Q: How does a nanobody grip a patch where helices, strands and loops present charged side chains, greasy ones and bare glycine backbone side by side?

A: It has to cover the nonpolar parts without stranding the polar ones. That is the problem at this site on a thermonuclease family protein from Phenylobacterium sp. Every structure and binding outcome here is computed, and none is measured.

Q: The target sequence is: MPSYLGKGKTFSGPVTYVGDADSLCVAVGGRAPENLVEVRVADFYGPEINAPGGRDGKATLERIVKDRHVVCTAGRRSYDRVVATCRLGGVTIGDLMRGAGVEEGGNGR

The starting nanobody, numbered sequentially along its chain, is: QVQLVESGGGLVQAGGSLRLSCAASGSDIRNEIVGWYRQAPGKQRELVAAIFSNGRTAYADSVKGRFTLSRDNAKNTVYLQMNSLKPEDTAVYYCNVESEVDYWGQGTQVTVSS

Backbone model:
């Protein structure tokens, strides 16, 4: 993950991997693996992969964003991840996931 | 194979309205995510509105309150109602259907004059 990604910095690139309903990896410029940014999506609180709805949430996010170009604004770092608001074009991932009907919040996380 | 045909583009003055249509064949759009993208000269193609299989919609901030996406399942057609148009809405508008692969229409030009 690039060291220059602090709060308020923008980064963009293709989504190379989706971890669960609110976790993804964006490839930015530079060389792998240092060009990979692990993102926790700031505006969506999805179910964990092993909880009810977790596999469906992951699959939904994959359908929407995998291999597509997103633009993200970094918030705080959380250990090895950046909490960020990401957009596919002009639409936030949170709005896309809620539009797709993925439930959020309150699932024991 | 899915085929998408956009129509309804044209020249309109700022503040005016247009209604775009995307007629699909080869796939039942009730089961698909259908999006409208636009591409202005020198810019990347950007998603502005999407309608999901459950009928919910999502919009880019730049068009919220002005654009309305709807679906007519009997005609297998998605409509984008564009109101209060601005010169910055000038672009080629593309219909997209997300299935196992992405399908794209040919695009329809929208030009908003000041």
């Amino acid at each position: 993950m690039p060291s220059y990604l602090g709060k308020g910095k923008t980064f963009s690139g293709p989504v190379t991997y989706v971890g669960d309903a609110d976790s993804l990896c964006v490839a930015v410029g530079g060389r792998a693996p240092e060009n990979l940014v692990e993102v926790r999506v700031a505006d969506f609180y999805g179910p964990e992969i092993n909880a009810p709805g977790g596999r469906d949430g992951k699959a939904t996010l994959e359908r929407i964003v995998k291999d597509r170009h997103v633009v993200c604004t970094a918030g705080r770092r959380s250990y090895d991840r950046v909490v960020a608001t990401c957009r596919l074009g002009g639409v936030t991932i949170g709005d896309l996931m809620r539009g797709a009907g993925v439930e959020e919040g309150g699932n024991g996380r | 194979q899915v085929q998408l045909v956009e129509s309804g583009g044209g020249l309109v003055q700022a503040g005016g309205s247009l209604r775009l249509s995307c007629a699909a064949s080869g796939s039942d759009i009730r089961n698909e995510i259908v999006g409208w993208y636009r591409q202005a000269p020198g810019k990347q193609r950007e998603l502005v509105a999407a309608i999901f299989s459950n009928g919910r919609t999502a919009y880019a901030d730049s068009v919220k309150g002005r654009f309305t996406l709807s679906r007519d399942n009997a005609k297998n057609t998605v409509y984008l109602q564009m109101n209060s148009l601005k010169p910055e809405d000038t672009a080629v508008y593309y219909c997209n259907v997300e299935s196992e692969v992405d399908y794209w229409g040919q695009g329809t030009q929208v030009t908003v004059s000041s």

How does it sit?

A: The prediction cannot place it reliably. It is the first incumbent, the best design so far, on which each step builds.

Q: The first step makes F52P, N54Q and R56Q in CDR2 and D102E in CDR3, at positions with no established contacts. Is the predicted hold firmer?

A: No, less firm. The placement remains uncertain, so contacts cannot explain why.

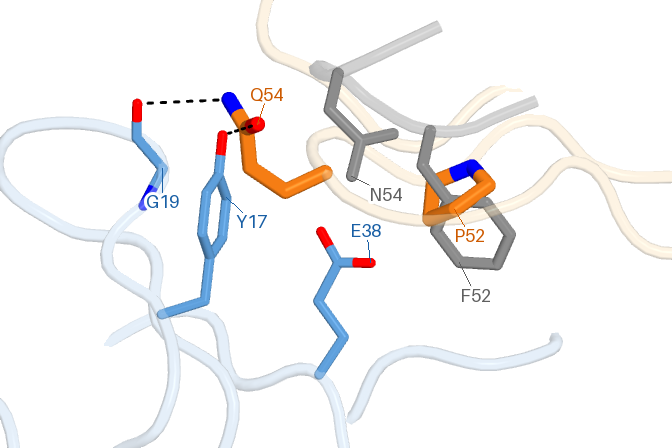
F52P and N54Q near target Tyr17, Gly19 and Glu38, the old binder overlaid on the new pose, with old side chains gray, new ones orange and target residues blue. Dashes in these pictures mark polar contacts in a single prediction; a bond that most other predictions lack is treated as absent in the text.

Q: R56V and Y59D alter CDR2, again without known partners. Would this variant be expected to bind less well?

A: Yes, less well. It too lacks a trustworthy pose to interpret.

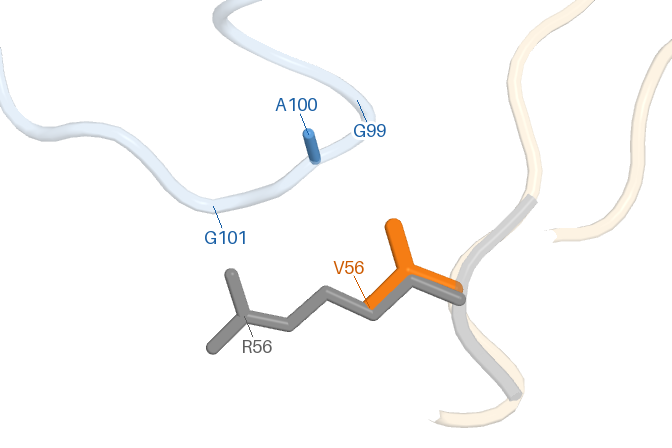
R56V near target Gly99, Ala100 and Gly101, the old binder overlaid on the new pose.

Q: R56N and E98V remove charges from CDR2 and CDR3, neither with a known partner. Where does the prediction land?

A: Far above the incumbent, so both are kept. A defined pose appears: binder Asn56 rests on target Gly99 and hydrogen-bonds to its backbone, while binder Val98 grazes target Ile64, Arg68 and Leu88. A short amide plausibly suits exposed backbone, and valine a partly greasy patch, but their contributions cannot be separated.

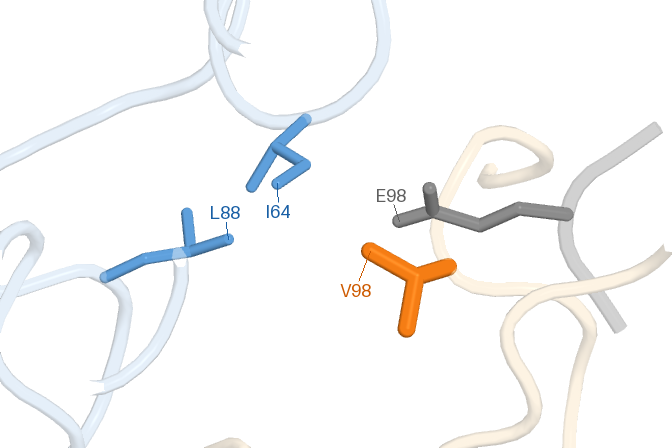
E98V near target Ile64 and Leu88, the old binder overlaid on the new pose.

Q: Next come I33Q and N54G. Binder Ile33, in CDR1, leans on target Arg63 and Ile64, and binder Asn54 hydrogen-bonds to the target's Gly99 backbone. Is the modelled grip firmer?

A: No, far less firm, and the pose dissolves. Losing the nonpolar contact, the amide's bond or both could be responsible.

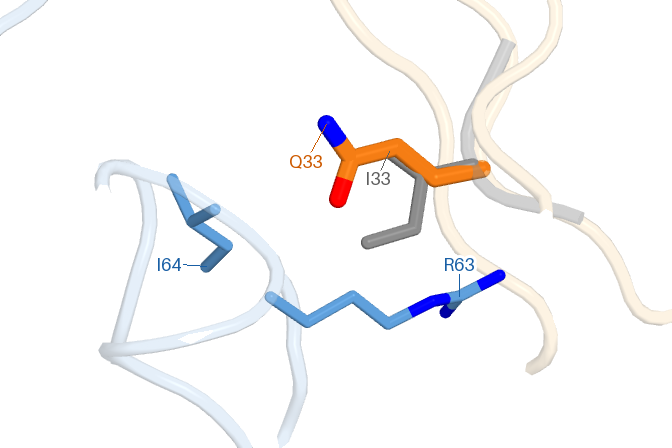
I33Q beside target Arg63 and Ile64.

Q: What about N31D with F52L? Binder Asn31, in CDR1, brushes target Arg63, and binder Phe52 covers target Leu96, Gly99 and Ala100. Is predicted binding poorer?

A: Yes, far poorer, with no dependable pose. Leucine may be unable to replace a flat ring against the target's helix, though this pair alone cannot assign blame.

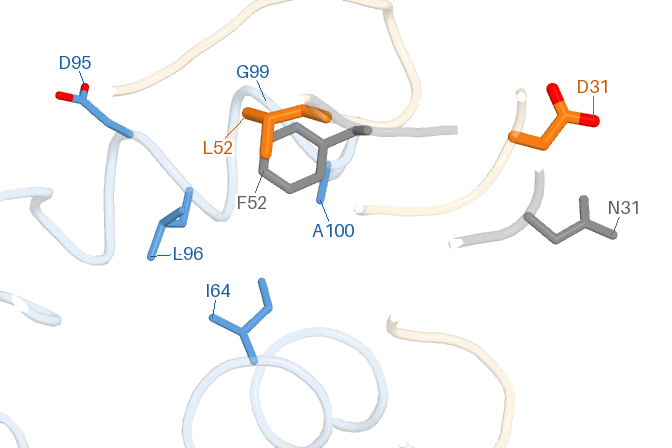
F52L and N31D, with target Ile64, Asp95, Leu96, Gly99 and Ala100.

Q: E32Y replaces a CDR1 glutamate salt-bridged to target Arg63, and A58F a CDR2 alanine lying against target Asp95 and Leu96. Where is this variant predicted to fall?

A: Below the incumbent. Binder Tyr32 finds no lasting partner, and binder Phe58 keeps only Asp95. The pose shifts: binder Tyr37 gains target Gly89, but framework Leu47 loses target Leu88 and Gly90. The missing charge pair or the added bulk may be the cause.

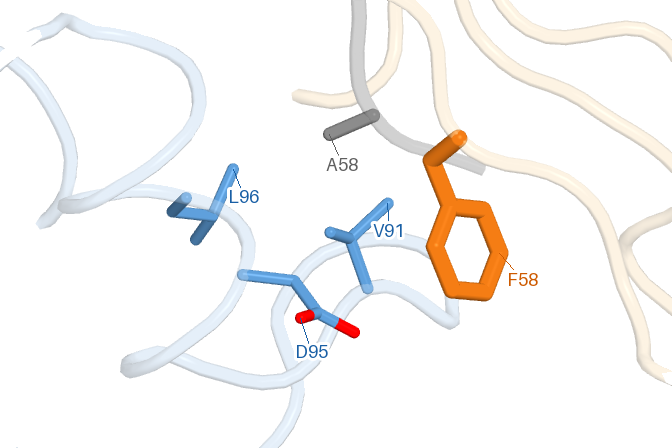
A58F beside target Val91, Asp95 and Leu96.

Q: N31R and N56S replace the binder's light touch on target Arg63 and its Asn56 bond to target Gly99. Does the computed hold tighten?

A: No, it loosens greatly, and the placement becomes unreliable. Serine may be too short for that bond, or the new arginine may repel Arg63.

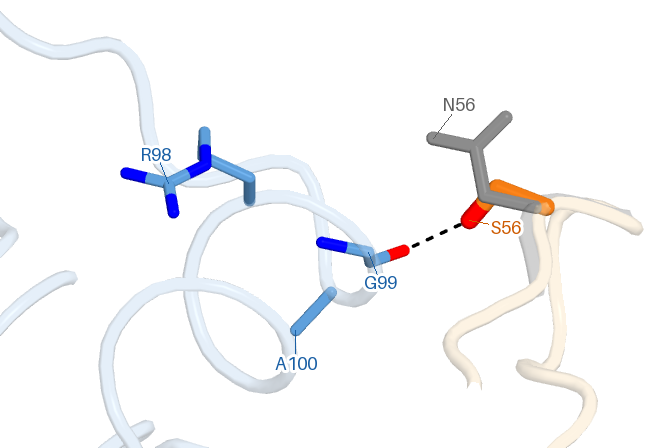
N56S beside target Arg98, Gly99 and Ala100.

Q: Now N31Y, I33F, S99F and E100G. Binder Asn31 and Ile33 meet target Arg63, and Ile33 also target Ile64. In CDR3, Ser99 bonds through its backbone to target Arg68, which binder Glu100 skims. Is expected binding weaker?

A: Yes, weaker. Of the new residues, only Phe33 keeps a steady contact, with Ile64. Arg68 switches to binder Tyr37, Asn96 and Asp102, which apparently does not make up for the losses.

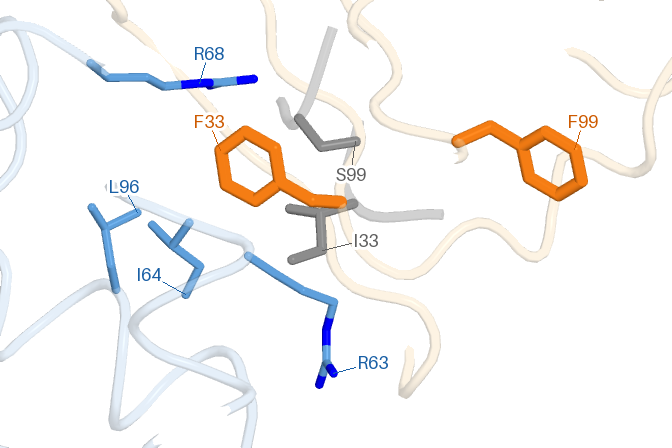
I33F and S99F, with target Arg63, Ile64, Arg68 and Leu96.

Q: F52N and N54G replace the ring and an amide at target Gly99, while S99I and E100Y replace two neighbors of target Arg68. Where does the model put this?

A: Far below the incumbent, with no credible pose. Two contact regions are disturbed together, so no single cause stands out.

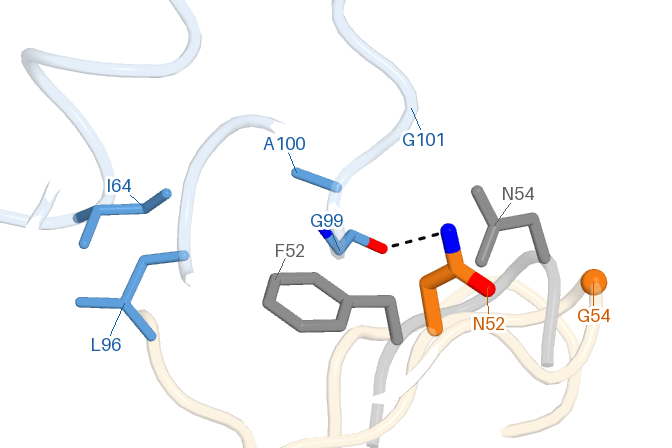
F52N and N54G, with target Leu96, Gly99, Ala100 and Gly101.

Q: Take N31D alone, where the asparagine just reaches target Arg63. Is the predicted grip firmer?

A: No, about as firm, and the incumbent stays. The aspartate touches Arg63 just as lightly. This suggests that F52L drove the collapse when the two were paired.

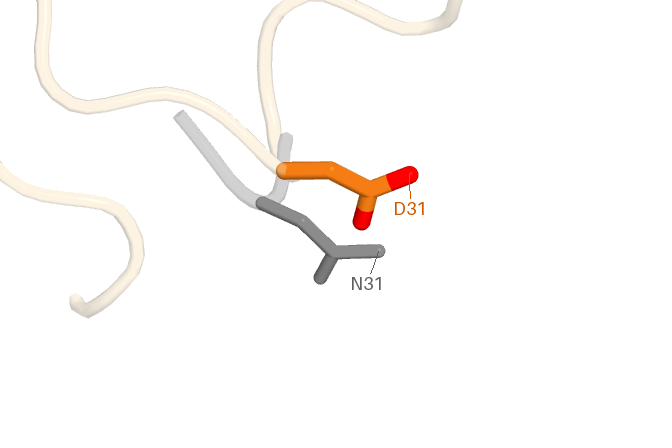
N31D, with no target residue close enough to draw.

Q: And N31S, at that same glancing contact: would it be expected to bind less well?

A: No, about as well, and it is not kept. Binder Ser31 bonds through its backbone to target Arg63, to no evident benefit. This peripheral position seems to tolerate small polar residues.

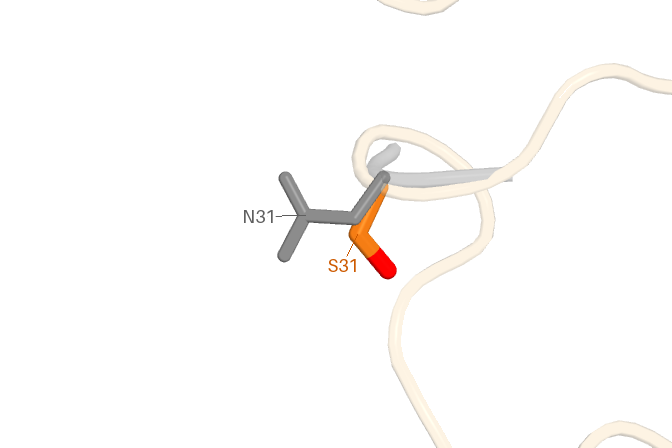
N31S, with no target residue close enough to draw.

Q: I33L alters the side chain against target Arg63 and Ile64, and Y59H one that skims target Val91 and Asp95. Where does the prediction place them?

A: Below the incumbent. Binder His59 keeps the same faint contacts, but binder Leu33 loses Arg63 and only grazes Ile64. Target Arg68 also trades binder Val101 for Asp102. Isoleucine's shape may fit better, although the change is not isolated.

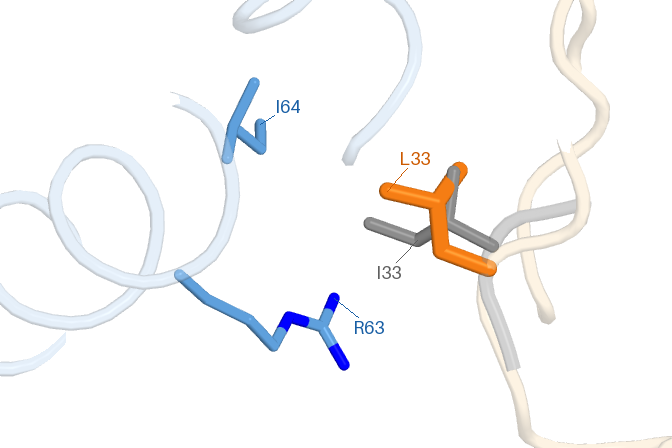
I33L beside target Arg63 and Ile64.

Q: S99V replaces the serine whose backbone bonds to target Arg68. Is the modelled hold firmer?

A: No, less firm. Binder Val99 makes no persistent contact, and binder Val101 comes off Arg68. Valine has the same backbone atoms, so the side chain probably influences how the loop lies.

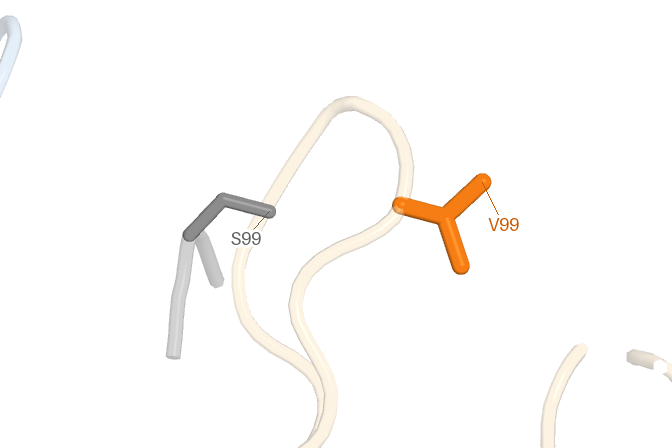
S99V, the old binder overlaid on the new pose, with no target residue close enough to draw.

Q: F52W enlarges the ring over target Leu96, Gly99 and Ala100, and Y59N shrinks a residue at the edge of target Val91 and Asp95. Is computed binding poorer?

A: Yes, far poorer, and the binder cannot be placed reliably. Tryptophan may be too large here, though Y59N could contribute.

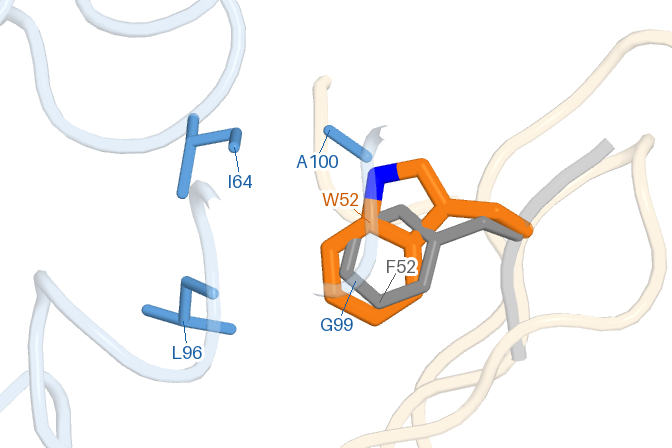
F52W beside target Ile64, Leu96, Gly99 and Ala100.

Q: F52R and N56Y replace two partners of target Gly99, Y59R a light contact with target Val91 and Asp95, and S99A the serine at target Arg68. Where is this expected to land?

A: Far below the incumbent, without a settled pose. Charge on a nonpolar patch and bulk in place of a short amide are both plausible causes.

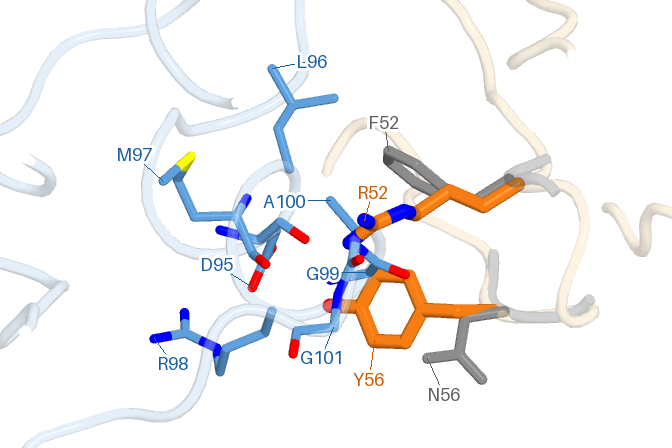
F52R and N56Y near target Leu96, Gly99 and Ala100, the variant overlaid on the earlier pose.

Q: S99T adds a methyl group to the serine bonded to target Arg68. Is the predicted hold firmer?

A: Yes, firmer, and this becomes the incumbent. Binder Thr99 keeps the backbone bond and also rests against target Arg63. Since similarly shaped valine fares worse, the hydroxyl probably matters along with the extra bulk.

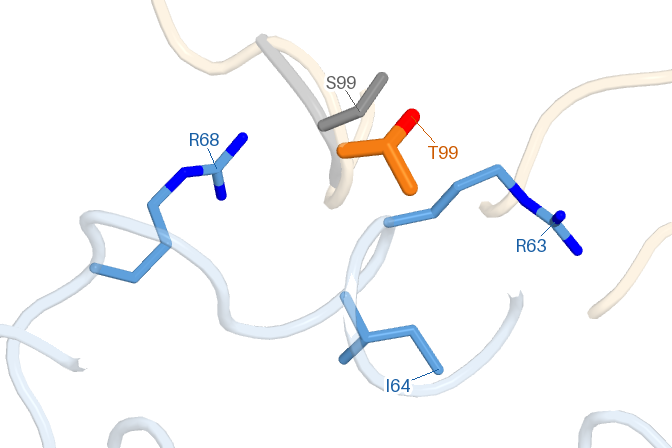
S99T beside target Arg63, Ile64 and Arg68.

Q: Consider T57A, V98F, E100R and V101L. Binder Thr57, in CDR2, has no regular partner. In CDR3, Val98 now bonds through its backbone to target Arg68, which Glu100 and Val101 brush. Is expected binding weaker?

A: No, stronger, and all four carry forward. Binder Phe98 keeps the bond and nestles against target Ile64, Arg68 and Leu88, while binder Leu101 lies along Arg68. Ala57 and Arg100 make no steady contact, and a few contacts lapse, including that of binder Ile33 with Ile64. Fuller nonpolar coverage is the likely gain, but no change is tested alone.

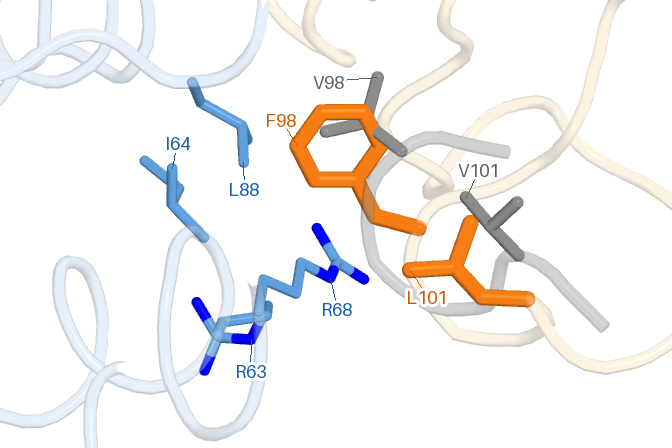
V98F and V101L, with target Arg63, Ile64, Arg68 and Leu88.

Q: F98Y adds a hydroxyl to the ring against target Ile64, Arg68 and Leu88, and T99V removes one from a residue that now only grazes Arg68. Where does the prediction land?

A: Below the incumbent. Binder Tyr98 gains a hydrogen bond to the Ile64 backbone but loses Leu88, while binder Val99 still grazes Arg68. The trade may be poor, or valine may again be unfavorable at 99.

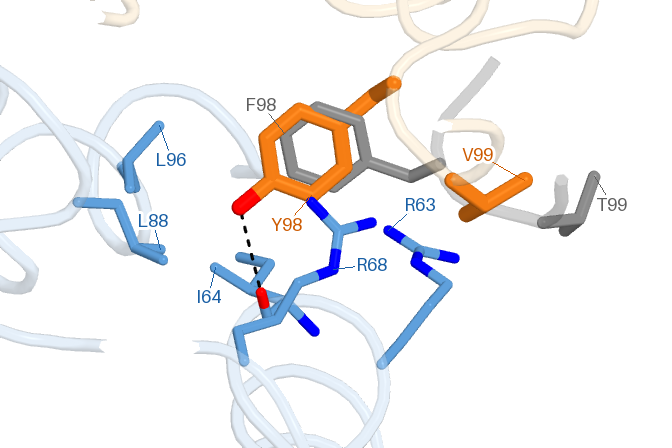
F98Y and T99V, with target Arg63, Ile64, Arg68, Leu88 and Leu96.

Q: Which design is best overall?

A: The one carrying R56N, T57A, E98F, S99T, E100R and V101L. It has a confidently modelled interface and is predicted to bind far better than the start. Its sequence is: QVQLVESGGGLVQAGGSLRLSCAASGSDIRNEIVGWYRQAPGKQRELVAAIFSNGNAAYADSVKGRFTLSRDNAKNTVYLQMNSLKPEDTAVYYCNVFTRLDYWGQGTQVTVSS

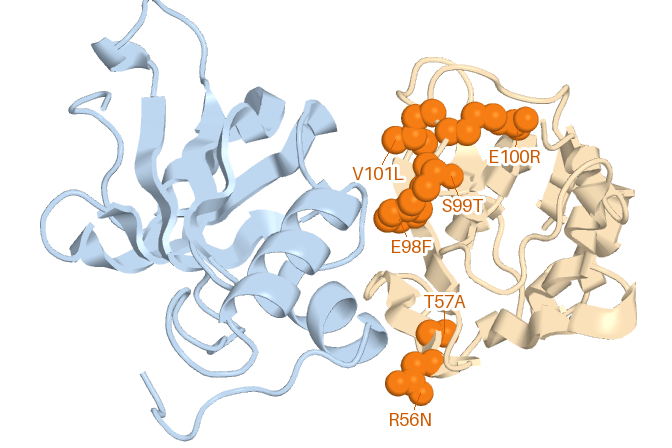
The final complex, target pale blue and binder pale orange, with side chains that differ from the start as orange spheres.

Q: What does this target want from a binder?

A: The predictions favor two anchors. In CDR2, Phe52 covers target Leu96, Gly99 and Ala100, the amides of Asn54 and Asn56 bond to the Gly99 backbone, and small Ala58 fits against target Asp95 and Leu96. In CDR3, nonpolar Phe98 and Leu101 cover the patch formed by target Ile64, Arg68 and Leu88, with threonine preferred at binder position 99.

Around these, binder Ile33 leans on target Arg63. Framework Leu47 and Ala60 meet the target loop around Gly90, and binder Asp61 and Lys64 form salt bridges with target Arg87 and Asp95, respectively.

The predictions disfavor valine at binder position 99 and replacing Phe52. With less certainty, since those changes come in groups, they disfavor replacing Ile33, losing either CDR2 amide, or adding bulk at 58.